Notebook on a computed minibinder against a MerR-type HTH domain protein

The target was an HTH merR-type domain-containing protein, and the sequence used may be one domain of it. MerR-family proteins are typically transcription regulators that bind DNA through a helix-turn-helix. The binder was an 81-residue minibinder with four helices.

Target sequence: MSMAQLAGISREDLDSAGAPDGNKQTTFTIGDLSREFDVTLRTLRFYEDKALLNPRREGLNRIYSRRDRSRLKLVLMGKKVGFSLTEIKEMLDLYDLKDGQVLQMRLALRKFNEQIEVLERQKVDIEQALDELRRTVDVVAGLLRQKEAGAA

Starting binder sequence: NVLTESEWASYVRQLVIASVLLGINPFTALFLIIQLRKGSEEADQDVDDVITGLLDDEQQRVIRRIVRRIRRERRRKRRAA

This is the structural model for those sequences.
């Protein structure tokens, strides 16, 4: 009896789970990552300097692993959420600590709550800017209609 | 996103609880949650790549089960709409 049968996992679920791997490449050049993620070569070297990525060196070439590619996705998402690179590195480094689960949870709670507060303030600012822009559009559109009607 | 806020909150809880129990980095869990919320083809590919690239075998089995459930429910709702 397989572990899948003991867990109640069907054959269909197993087959489906194996299907979505669209990228079978296991090593990547700096150009590969630059092109895939639309980031500059300078940015990728900077992430290496900050130990966010850890490519292997083969002569003059940097060889990025599948793990490096996945870490890059996390870095880019973290930036989109508004975390600094320092914060992203701190959170990623806690994964390397074998007995740090409570510490990982405490750090994550603190950083996530802090970022929530930052984003809530930005949300208020964005909503205010949208209100002002909408009012301006209404005025300009009305004046434009008047000028176009008079020019005809 | 076709899932209600209540349905989505339930899946987030499952992902977070599973991540804590399995020792998955909370930042990785956040990534999966954000991309699964988007649900685009690109975001789903990112989810699959991160699961494969960062999770061990047991973590992958559990997280893939939850992800499959989310994806199946979205497909069901799209057909019903």
């Amino acid at each position: 009896m397989s572990m899948a049968q003991l867990a109640g996992i069907s054959r269909e679920d197993l087959d489906s789970a194996g299907a979505p791997d669209g990228n079978k490449q296991t090593t990547f050049t700096i150009g590969d990552l630059s092109r895939e993620f639309d980031v500059t070569l300078r940015t990728l070297r900077f992430y290496e300097d900050k130990a966010l990525l850890n490519p292997r060196r083969e002569g003059l070439n940097r060889i990025y692993s599948r793990r490096d590619r996945s870490r890059l996705k996390l870095v880019l998402m973290g930036k989109k959420v508004g975390f600094s690179l320092t914060e992203i590195k701190e959170m990623l480094d806690l994964y390397d600590l074998k007995d740090g689960q409570v510490l990982q949870m405490r750090l994550a709670l603190r950083k996530f709550n802090e970022q929530i507060e930052v984003l809530e303030r930005q949300k208020v600012d964005i909503e205010q800017a949208l209100d002002e822009l909408r009012r301006t559009v209404d005025v300009v559109a009305g004046l434009l209609r008047q000028k176009e009607a008079g020019a005809a | 996103n076709v899932l209600t806020e209540s349905e989505w909150a339930s899946y987030v809880r499952q992902l977070v609880i599973a991540s804590v129990l399995l020792g998955i980095n909370p930042f990785t869990a956040l990534f999966l949650i954000i991309q699964l919320r988007k649900g685009s083809e690109e975001a789903d590919q990112d989810v699959d790549d991160v699961i494969t690239g960062l999770l061990d075998d047991e973590q992958q089995r559990v997280i893939r089960r939850i992800v499959r459930r989310i994806r199946r429910e979205r497909r069901r709702k799209r057909r019903a709409a």

The site on the target combined two kinds of surface. One was nonpolar, built from Leu74, Met77, Val81, Phe83, Ile88, Met91 and Leu92, with Ala108 and Phe112 nearby. The other was rich in positive charge, with Arg66, Arg67, Arg69, Arg71, Lys73 and Lys80. A loop from Gly18 to Asn23 bordered it. All structures and all verdicts on binding came from computer prediction, not from measurement. Every mutation below was made in the binder, and each variant was compared with the parent sequence, meaning the best design so far.

The first variant carried Asn25Met/Arg68Asn. It came out far behind the parent in the prediction, and the parent was kept. Asn25, in the loop before helix 2, had used its side chain to hydrogen-bond to the backbone of the target's Met91 and had rested against Tyr95. Arg68, on helix 4, had lain against the target's Ala17. The variant's pose was too uncertain to read new contacts. Methionine cannot replace asparagine's hydrogen bond, which may explain the loss, though Arg68Asn was not separated from it.

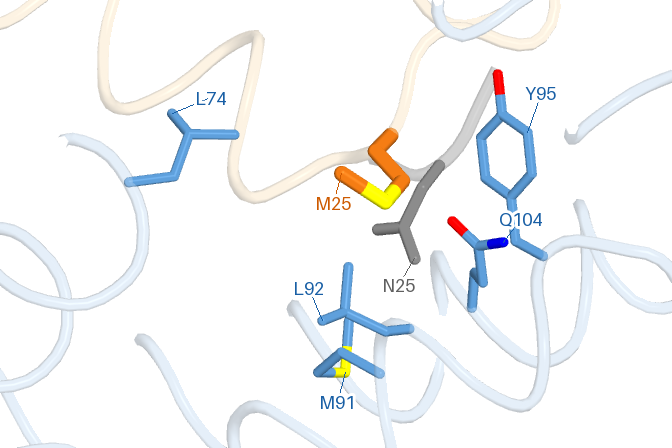
Asn25Met, with the old side chain in gray, the new one in orange, and the target's Leu74, Met91, Leu92, Tyr95 and Gln104 in blue. Here and below, any dashes link polar atoms that lie close in one sampled model; the text goes by what most predictions agree on, which may be fewer bonds.

Asp49Asn/Arg65Phe followed, and was predicted to be deleterious; the parent stayed. Asp49, on helix 3, had formed salt bridges with the target's Arg69 and Lys73, while its backbone hydrogen-bonded to Ser70. Arg65 had made no steady contact. No reliable pose emerged for the variant. Asparagine is close to aspartate in size but carries no charge, so lost salt bridges are a likely cause, with Arg65Phe a possible contributor.

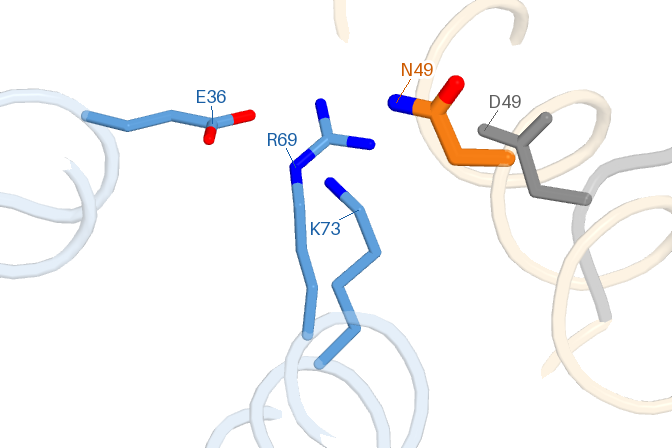
Asp49Asn beside the target's Glu36, Arg69 and Lys73.

The next variant, Phe31Tyr/Arg65Met, was predicted to be neutral, and the parent was not replaced. On helix 2, Tyr31 kept the contacts Phe31 had made with the target's Lys73, Leu74 and Met77. Met65 newly touched the target's Ile9, while the binder's Val50 lost its packing against Lys73. Tyrosine keeps the aromatic ring, which probably explains why the contacts at position 31 were preserved.

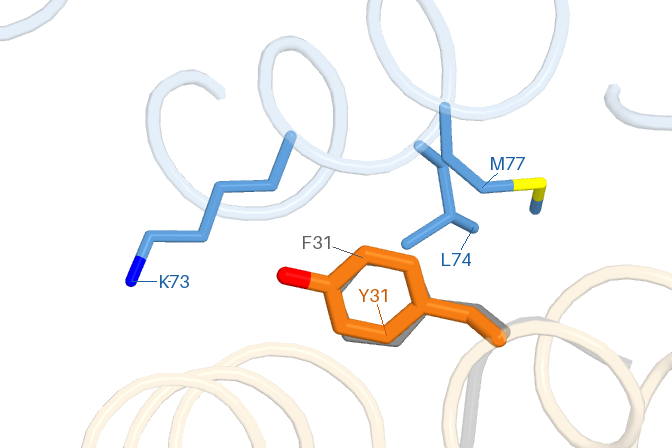
Phe31Tyr beside the target's Lys73, Leu74 and Met77.

Phe27Tyr/Phe31Ile was then tried on the same parent and came out behind it in the prediction. Phe27, on helix 2, had been the most deeply engaged residue, touching the target's Leu74, Met77, Gly78, Phe83, Ile88, Met91 and Leu92. Phe31 sat on the same helix, over Lys73, Leu74 and Met77. The variant's contacts could not be read with confidence. Isoleucine gives up an aromatic ring and tyrosine adds a polar group to a nonpolar pocket; either might have cost binding.

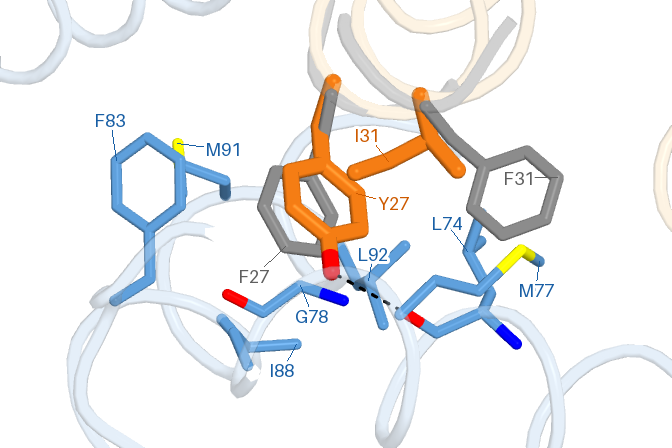
Phe27Tyr and Phe31Ile beside the target's Leu74, Met77, Gly78, Phe83, Ile88, Met91 and Leu92.

With Phe31Leu/Arg68Lys, the prediction was again deleterious, and the parent was retained. The binder shifted on the target. Leu31 held on to Leu74 and Met77 and reached Gly78 and Val81, but left Lys73. Phe27 lost Leu74, Met77 and Gly78, and Lys68 no longer touched Ala17. Leu30, Ile34 and Gln35 gained contacts with Phe83, Val81 and Met77 respectively. Perhaps the smaller, non-aromatic leucine filled the space less well, although the lysine change came with it.

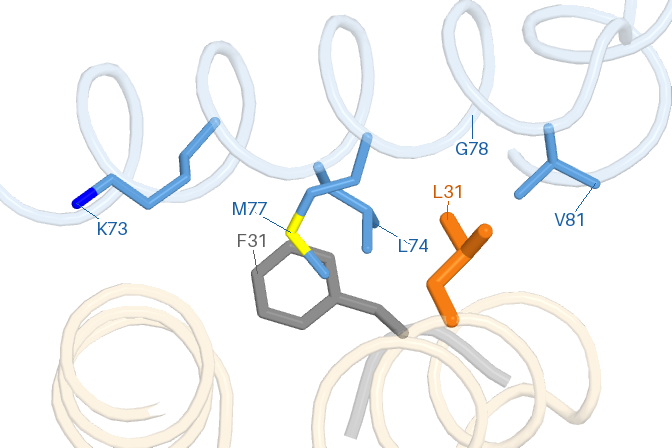
Phe31Leu beside the target's Lys73, Leu74, Met77, Gly78 and Val81.

Asn25Leu/Gln45Arg came out far behind in the prediction, leaving the parent unchanged. Asn25 was the residue bonded to the target's Met91 backbone; Gln45, on helix 3, had only grazed Pro20, Gly22, Asn23 and Lys73. The new pose was not dependable. Leucine is nonpolar and cannot make the lost hydrogen bond, a plausible reason that does not exclude harm from Arg45.

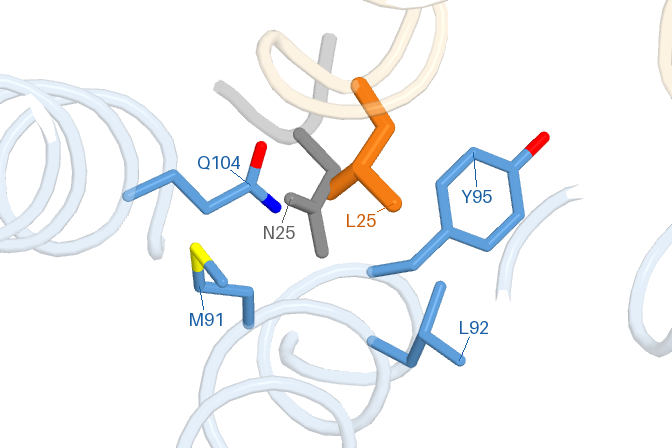
Asn25Leu beside the target's Met91, Leu92, Tyr95 and Gln104.

Asn25Gly/Arg68Lys was also predicted to be strongly deleterious, so the parent stood. Here the side chain at position 25 was removed altogether, and with it any means of side-chain bonding to the Met91 backbone or packing on the target's Tyr95. That probably mattered, but Arg68, which had rested on Ala17, changed too, and the variant's pose was uncertain.

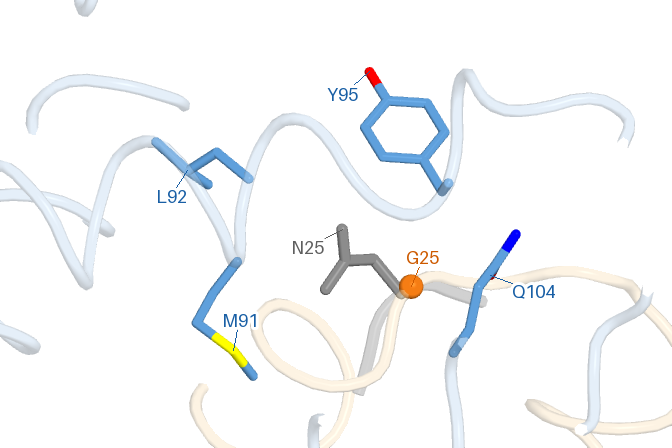
Asn25Gly beside the target's Met91, Leu92, Tyr95 and Gln104.

Another pair, Asn25His/Leu30Met, fell far behind in the prediction and was not carried forward. Histidine can hydrogen-bond, unlike methionine, leucine or glycine, but it is larger than asparagine and may not fit the same space near the target's Met91 and Tyr95. Leu30, on helix 2, had packed against the target's Phe112. With no trustworthy pose, the two mutations could not be told apart.

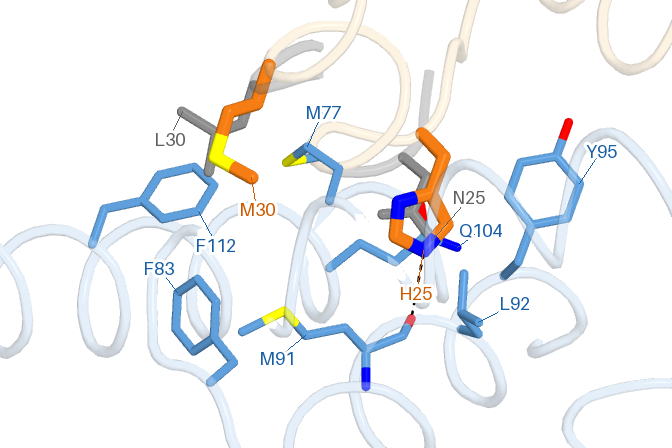
Asn25His and Leu30Met beside the target's Met77, Phe83, Met91, Leu92, Tyr95, Gln104 and Phe112.

Phe31Tyr returned in a new pairing, Phe31Tyr/Ile66Val. This variant came out ahead in the prediction and became the parent sequence, so both mutations were carried forward. Tyr31 again covered the target's Lys73, Leu74 and Met77. Position 66, on helix 4, had no steady target contact before or after. Leu30 gained packing on Met77, Asp46 lost its packing on Lys73, and Asp49 no longer sat close to the like-charged Asp21. These small changes do not clearly explain the gain, and Phe31Tyr had been neutral in its earlier pairing, so neither mutation can be credited alone.

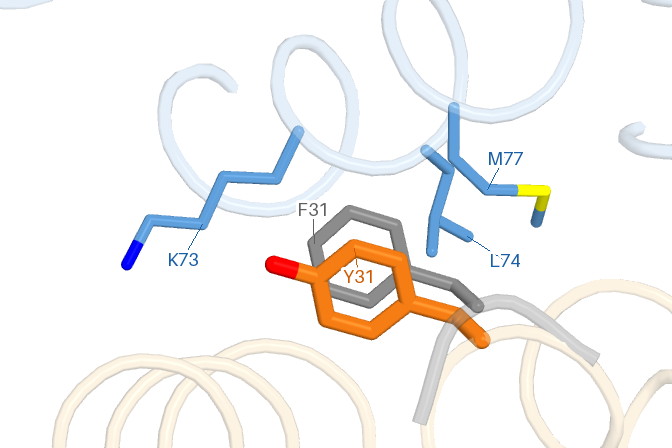
Phe31Tyr beside the target's Lys73, Leu74 and Met77.

On this new parent, Asn25Ser/Leu54Glu was predicted to be far worse, and it was dropped. Asn25 now hydrogen-bonded to the backbones of the target's Met91 and Leu92. Leu54, on helix 3, packed on Arg67, Ser70 and Leu74. The variant gave no clear pose. Glutamate's charge may have suited the nonpolar Leu74 poorly, but the shorter serine at position 25 could equally have been responsible.

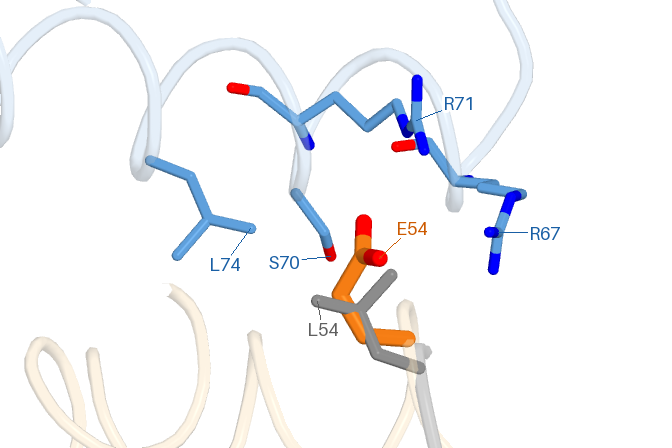
Leu54Glu beside the target's Arg67, Ser70, Arg71 and Leu74.

Ser6Ala/Ile34Tyr came out behind in the prediction, and the parent was kept. Ser6, on helix 1, touched nothing steadily, and neither did Ala6. On helix 2, Tyr34 kept the contact with the target's Met77 and added Val81, while Arg68 gained a side-chain hydrogen bond to the backbone of Asp13. More contacts thus accompanied a poorer prediction, and the contacts do not say why.

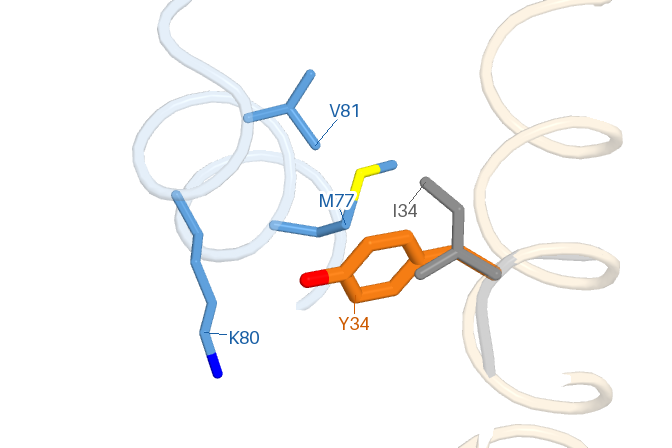
Ile34Tyr beside the target's Met77, Lys80 and Val81, with the old binder laid onto the new pose.

Phe27Leu/Tyr31Arg was predicted to be strongly deleterious and left the parent unchanged. Phe27 still filled the nonpolar pocket, and Tyr31 lay over the target's Lys73, Leu74 and Met77. Arginine at position 31 would bring positive charge towards Lys73, a likely source of repulsion. The smaller leucine at 27 may have contributed, and the uncertain pose could not settle the matter.

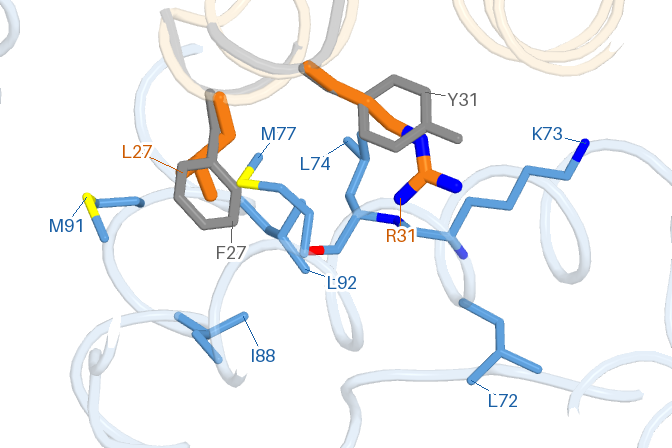
Phe27Leu and Tyr31Arg beside the target's Leu72, Lys73, Leu74, Met77, Ile88, Met91 and Leu92, with the variant laid onto the earlier design's pose.

For Val20Ala/Leu54Val the prediction was again far behind the parent, which remained in place. Val20, on helix 1, had packed on the target's Met105, with its backbone hydrogen-bonded to Gln101. Leu54 had packed on Arg67, Ser70 and Leu74. Both mutations shorten nonpolar side chains, so lost packing is a reasonable inference, but the pose was unreliable and the two effects remained mixed.

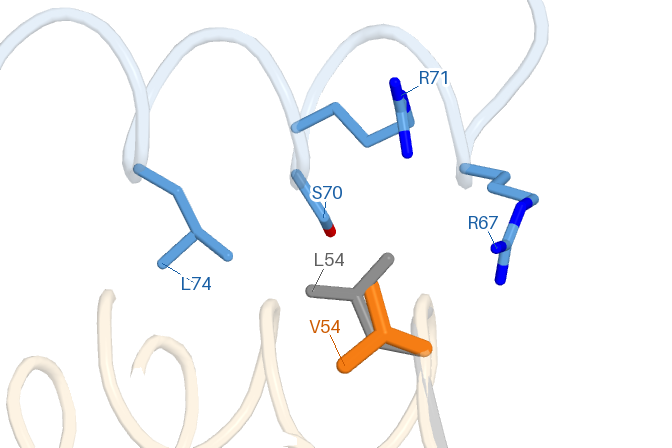
Leu54Val beside the target's Arg67, Ser70, Arg71 and Leu74, with the variant laid onto the earlier design's pose.

Phe27Tyr/Gly53Pro, too, was predicted to be far worse than the parent and was not kept. Tyr27 retained most of the pocket contacts and added side-chain hydrogen bonds to the backbones of the target's Leu74 and Gly78. Pro53, on helix 3, packed on Arg66 and Ser70, which Gly53 had only brushed. Asp49 gained packing on Lys73, and Leu30 lost Met77. The contacts alone do not account for so large a drop. Tyrosine's polar group in a nonpolar pocket may be one cost, but the proline cannot be ruled out.

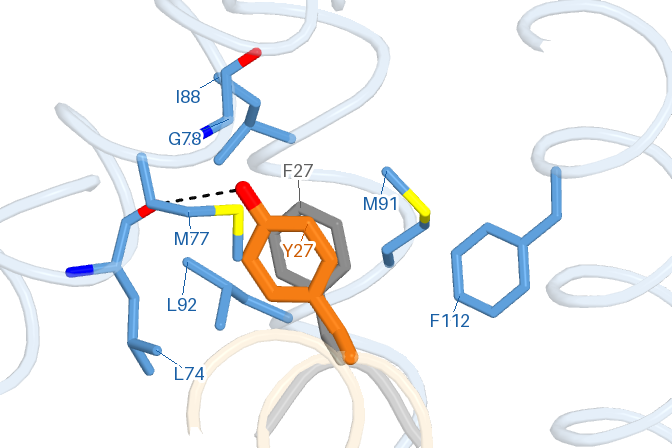
Phe27Tyr beside the target's Leu74, Met77, Gly78, Ile88, Met91, Leu92 and Phe112, with the old binder laid onto the new pose.

Leu21Ser/Asp48Phe was predicted to be beneficial, and both mutations were carried into a new parent sequence. Position 21, on helix 1, had no steady target contact with either residue. Asp48, on helix 3, had none in the parent, whereas Phe48 packed on the target's Pro20. A large nonpolar ring against proline is a sensible explanation, though Leu21Ser was never tested apart from it.

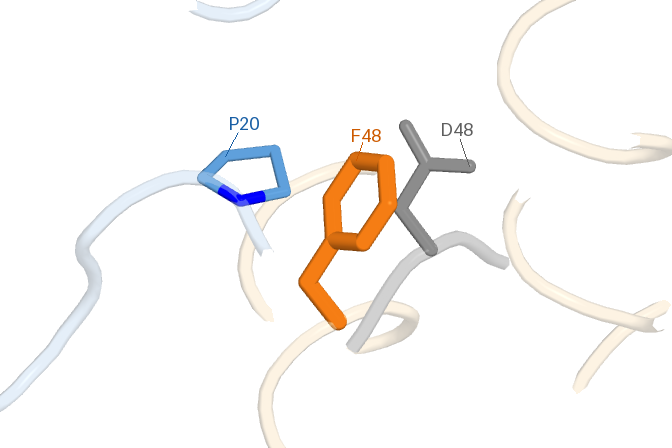
Asp48Phe beside the target's Pro20.

From that parent, Phe27Ile/Arg75Lys came out far behind in the prediction and was set aside. Ile27 still touched the target's Met77, Ile88, Met91 and Leu92 but lost Leu74, Gly78 and Phe83. Lys75, on helix 4, lost the slight contact Arg75 had with Asp13. Elsewhere, Asn25 gained packing on Tyr95 and Thr52 lost Arg66. Isoleucine's smaller, non-aromatic side chain probably left the pocket less well filled.

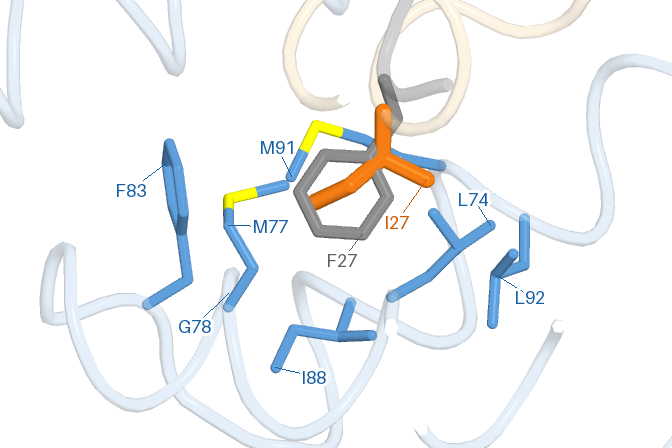
Phe27Ile beside the target's Leu74, Met77, Gly78, Phe83, Ile88, Met91 and Leu92.

Asp56Asn/Arg64Phe was predicted to be neutral, so the parent was not replaced. Asp56, in a loop, had no steady contact, and neither did Asn56. Arg64, on helix 4, had lightly touched the target's Ala19 and Pro20; Phe64 did not. The pose shifted, with Asn25 gaining Tyr95 and Thr52 losing Arg66. Little contact was at stake at either mutated position, which fits the result.

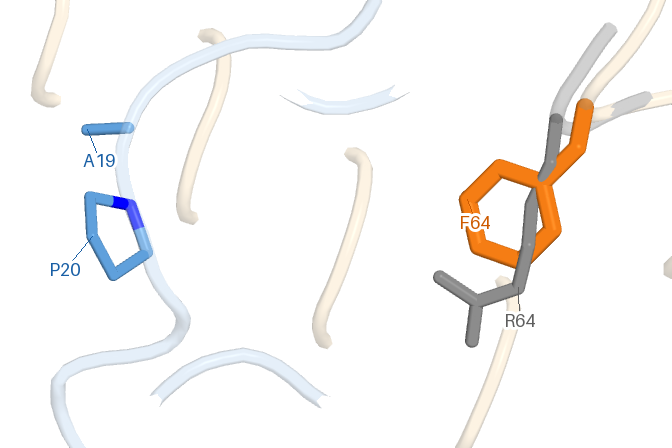
Arg64Phe beside the target's Ala19 and Pro20.

Arg68Met/Arg75Leu likewise came out level with the parent in the prediction, and the parent stayed. Met68 packed on the target's Gly18 and Ala19, where Arg68 had only skimmed Ser16 and Gly18. Leu75 lost the faint contact with Asp13. Asn25 and Pro26 both gained packing on Tyr95, and Arg65 reached Asp13. These added contacts brought no predicted gain, and nothing in them offers a clear reason.

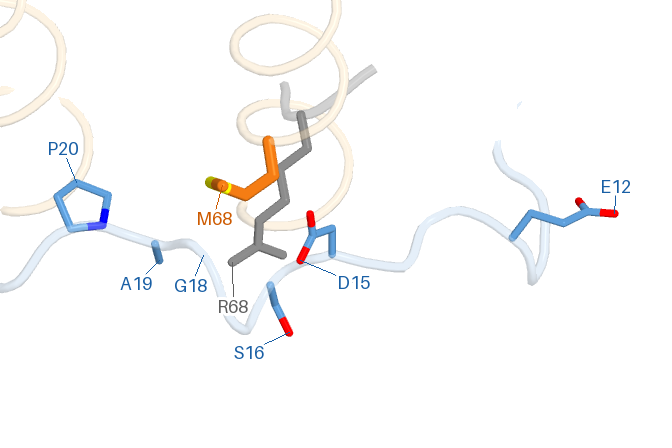
Arg68Met beside the target's Glu12, Asp15, Ser16, Gly18, Ala19 and Pro20.

The best design overall was therefore the parent carrying Leu21Ser, Phe31Tyr, Asp48Phe and Ile66Val. It was predicted to be far better than the starting binder, with a confident computed interface.

Final binder sequence: NVLTESEWASYVRQLVIASVSLGINPFTALYLIIQLRKGSEEADQDVFDVITGLLDDEQQRVIRRVVRRIRRERRRKRRAA

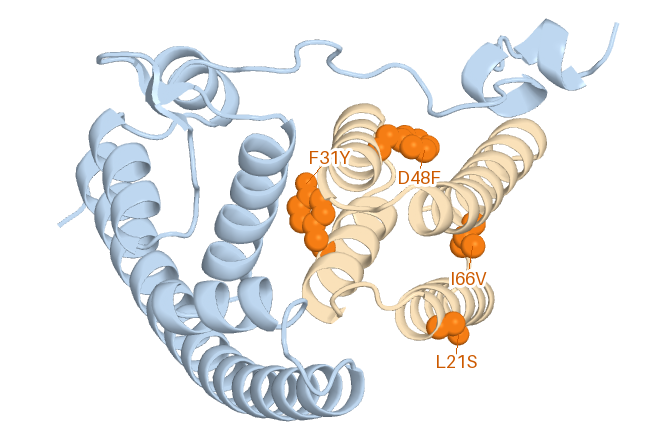
The whole final complex, with the target in pale blue, the binder in pale orange, and the side chains that differ from the start as orange spheres.

Taken together, the predictions favor a binder that matches each part of this site with its own chemistry. The nonpolar pocket formed by the target's Leu74, Met77, Phe83, Ile88, Met91 and Leu92 favors phenylalanine at position 27: every variant with tyrosine, leucine or isoleucine there came out behind, though always alongside a second mutation. Position 31 favors an aromatic residue over Lys73, Leu74 and Met77. Tyrosine was neutral in one pair and part of a gain in another, while variants with leucine, isoleucine or arginine fell behind.

Asn25 looks worth keeping. Methionine, leucine, glycine, histidine and serine all accompanied large predicted losses, and because histidine and serine can hydrogen-bond, that ability alone does not seem to be enough. Near the target's Arg69 and Lys73, a negative charge at position 49 is favored, and adding positive charge beside Lys73 is probably best avoided. Leu54, and possibly Val20, appear to need their nonpolar bulk. At position 48, a large aromatic residue against Pro20 is promising but not proven alone. Positions 64, 68 and 75 on helix 4 seem more tolerant, since changes there were neutral in some pairs. Finally, extra contacts are a poor guide by themselves: Ile34Tyr and Arg68Met both came with more of them, and neither variant moved ahead in the prediction.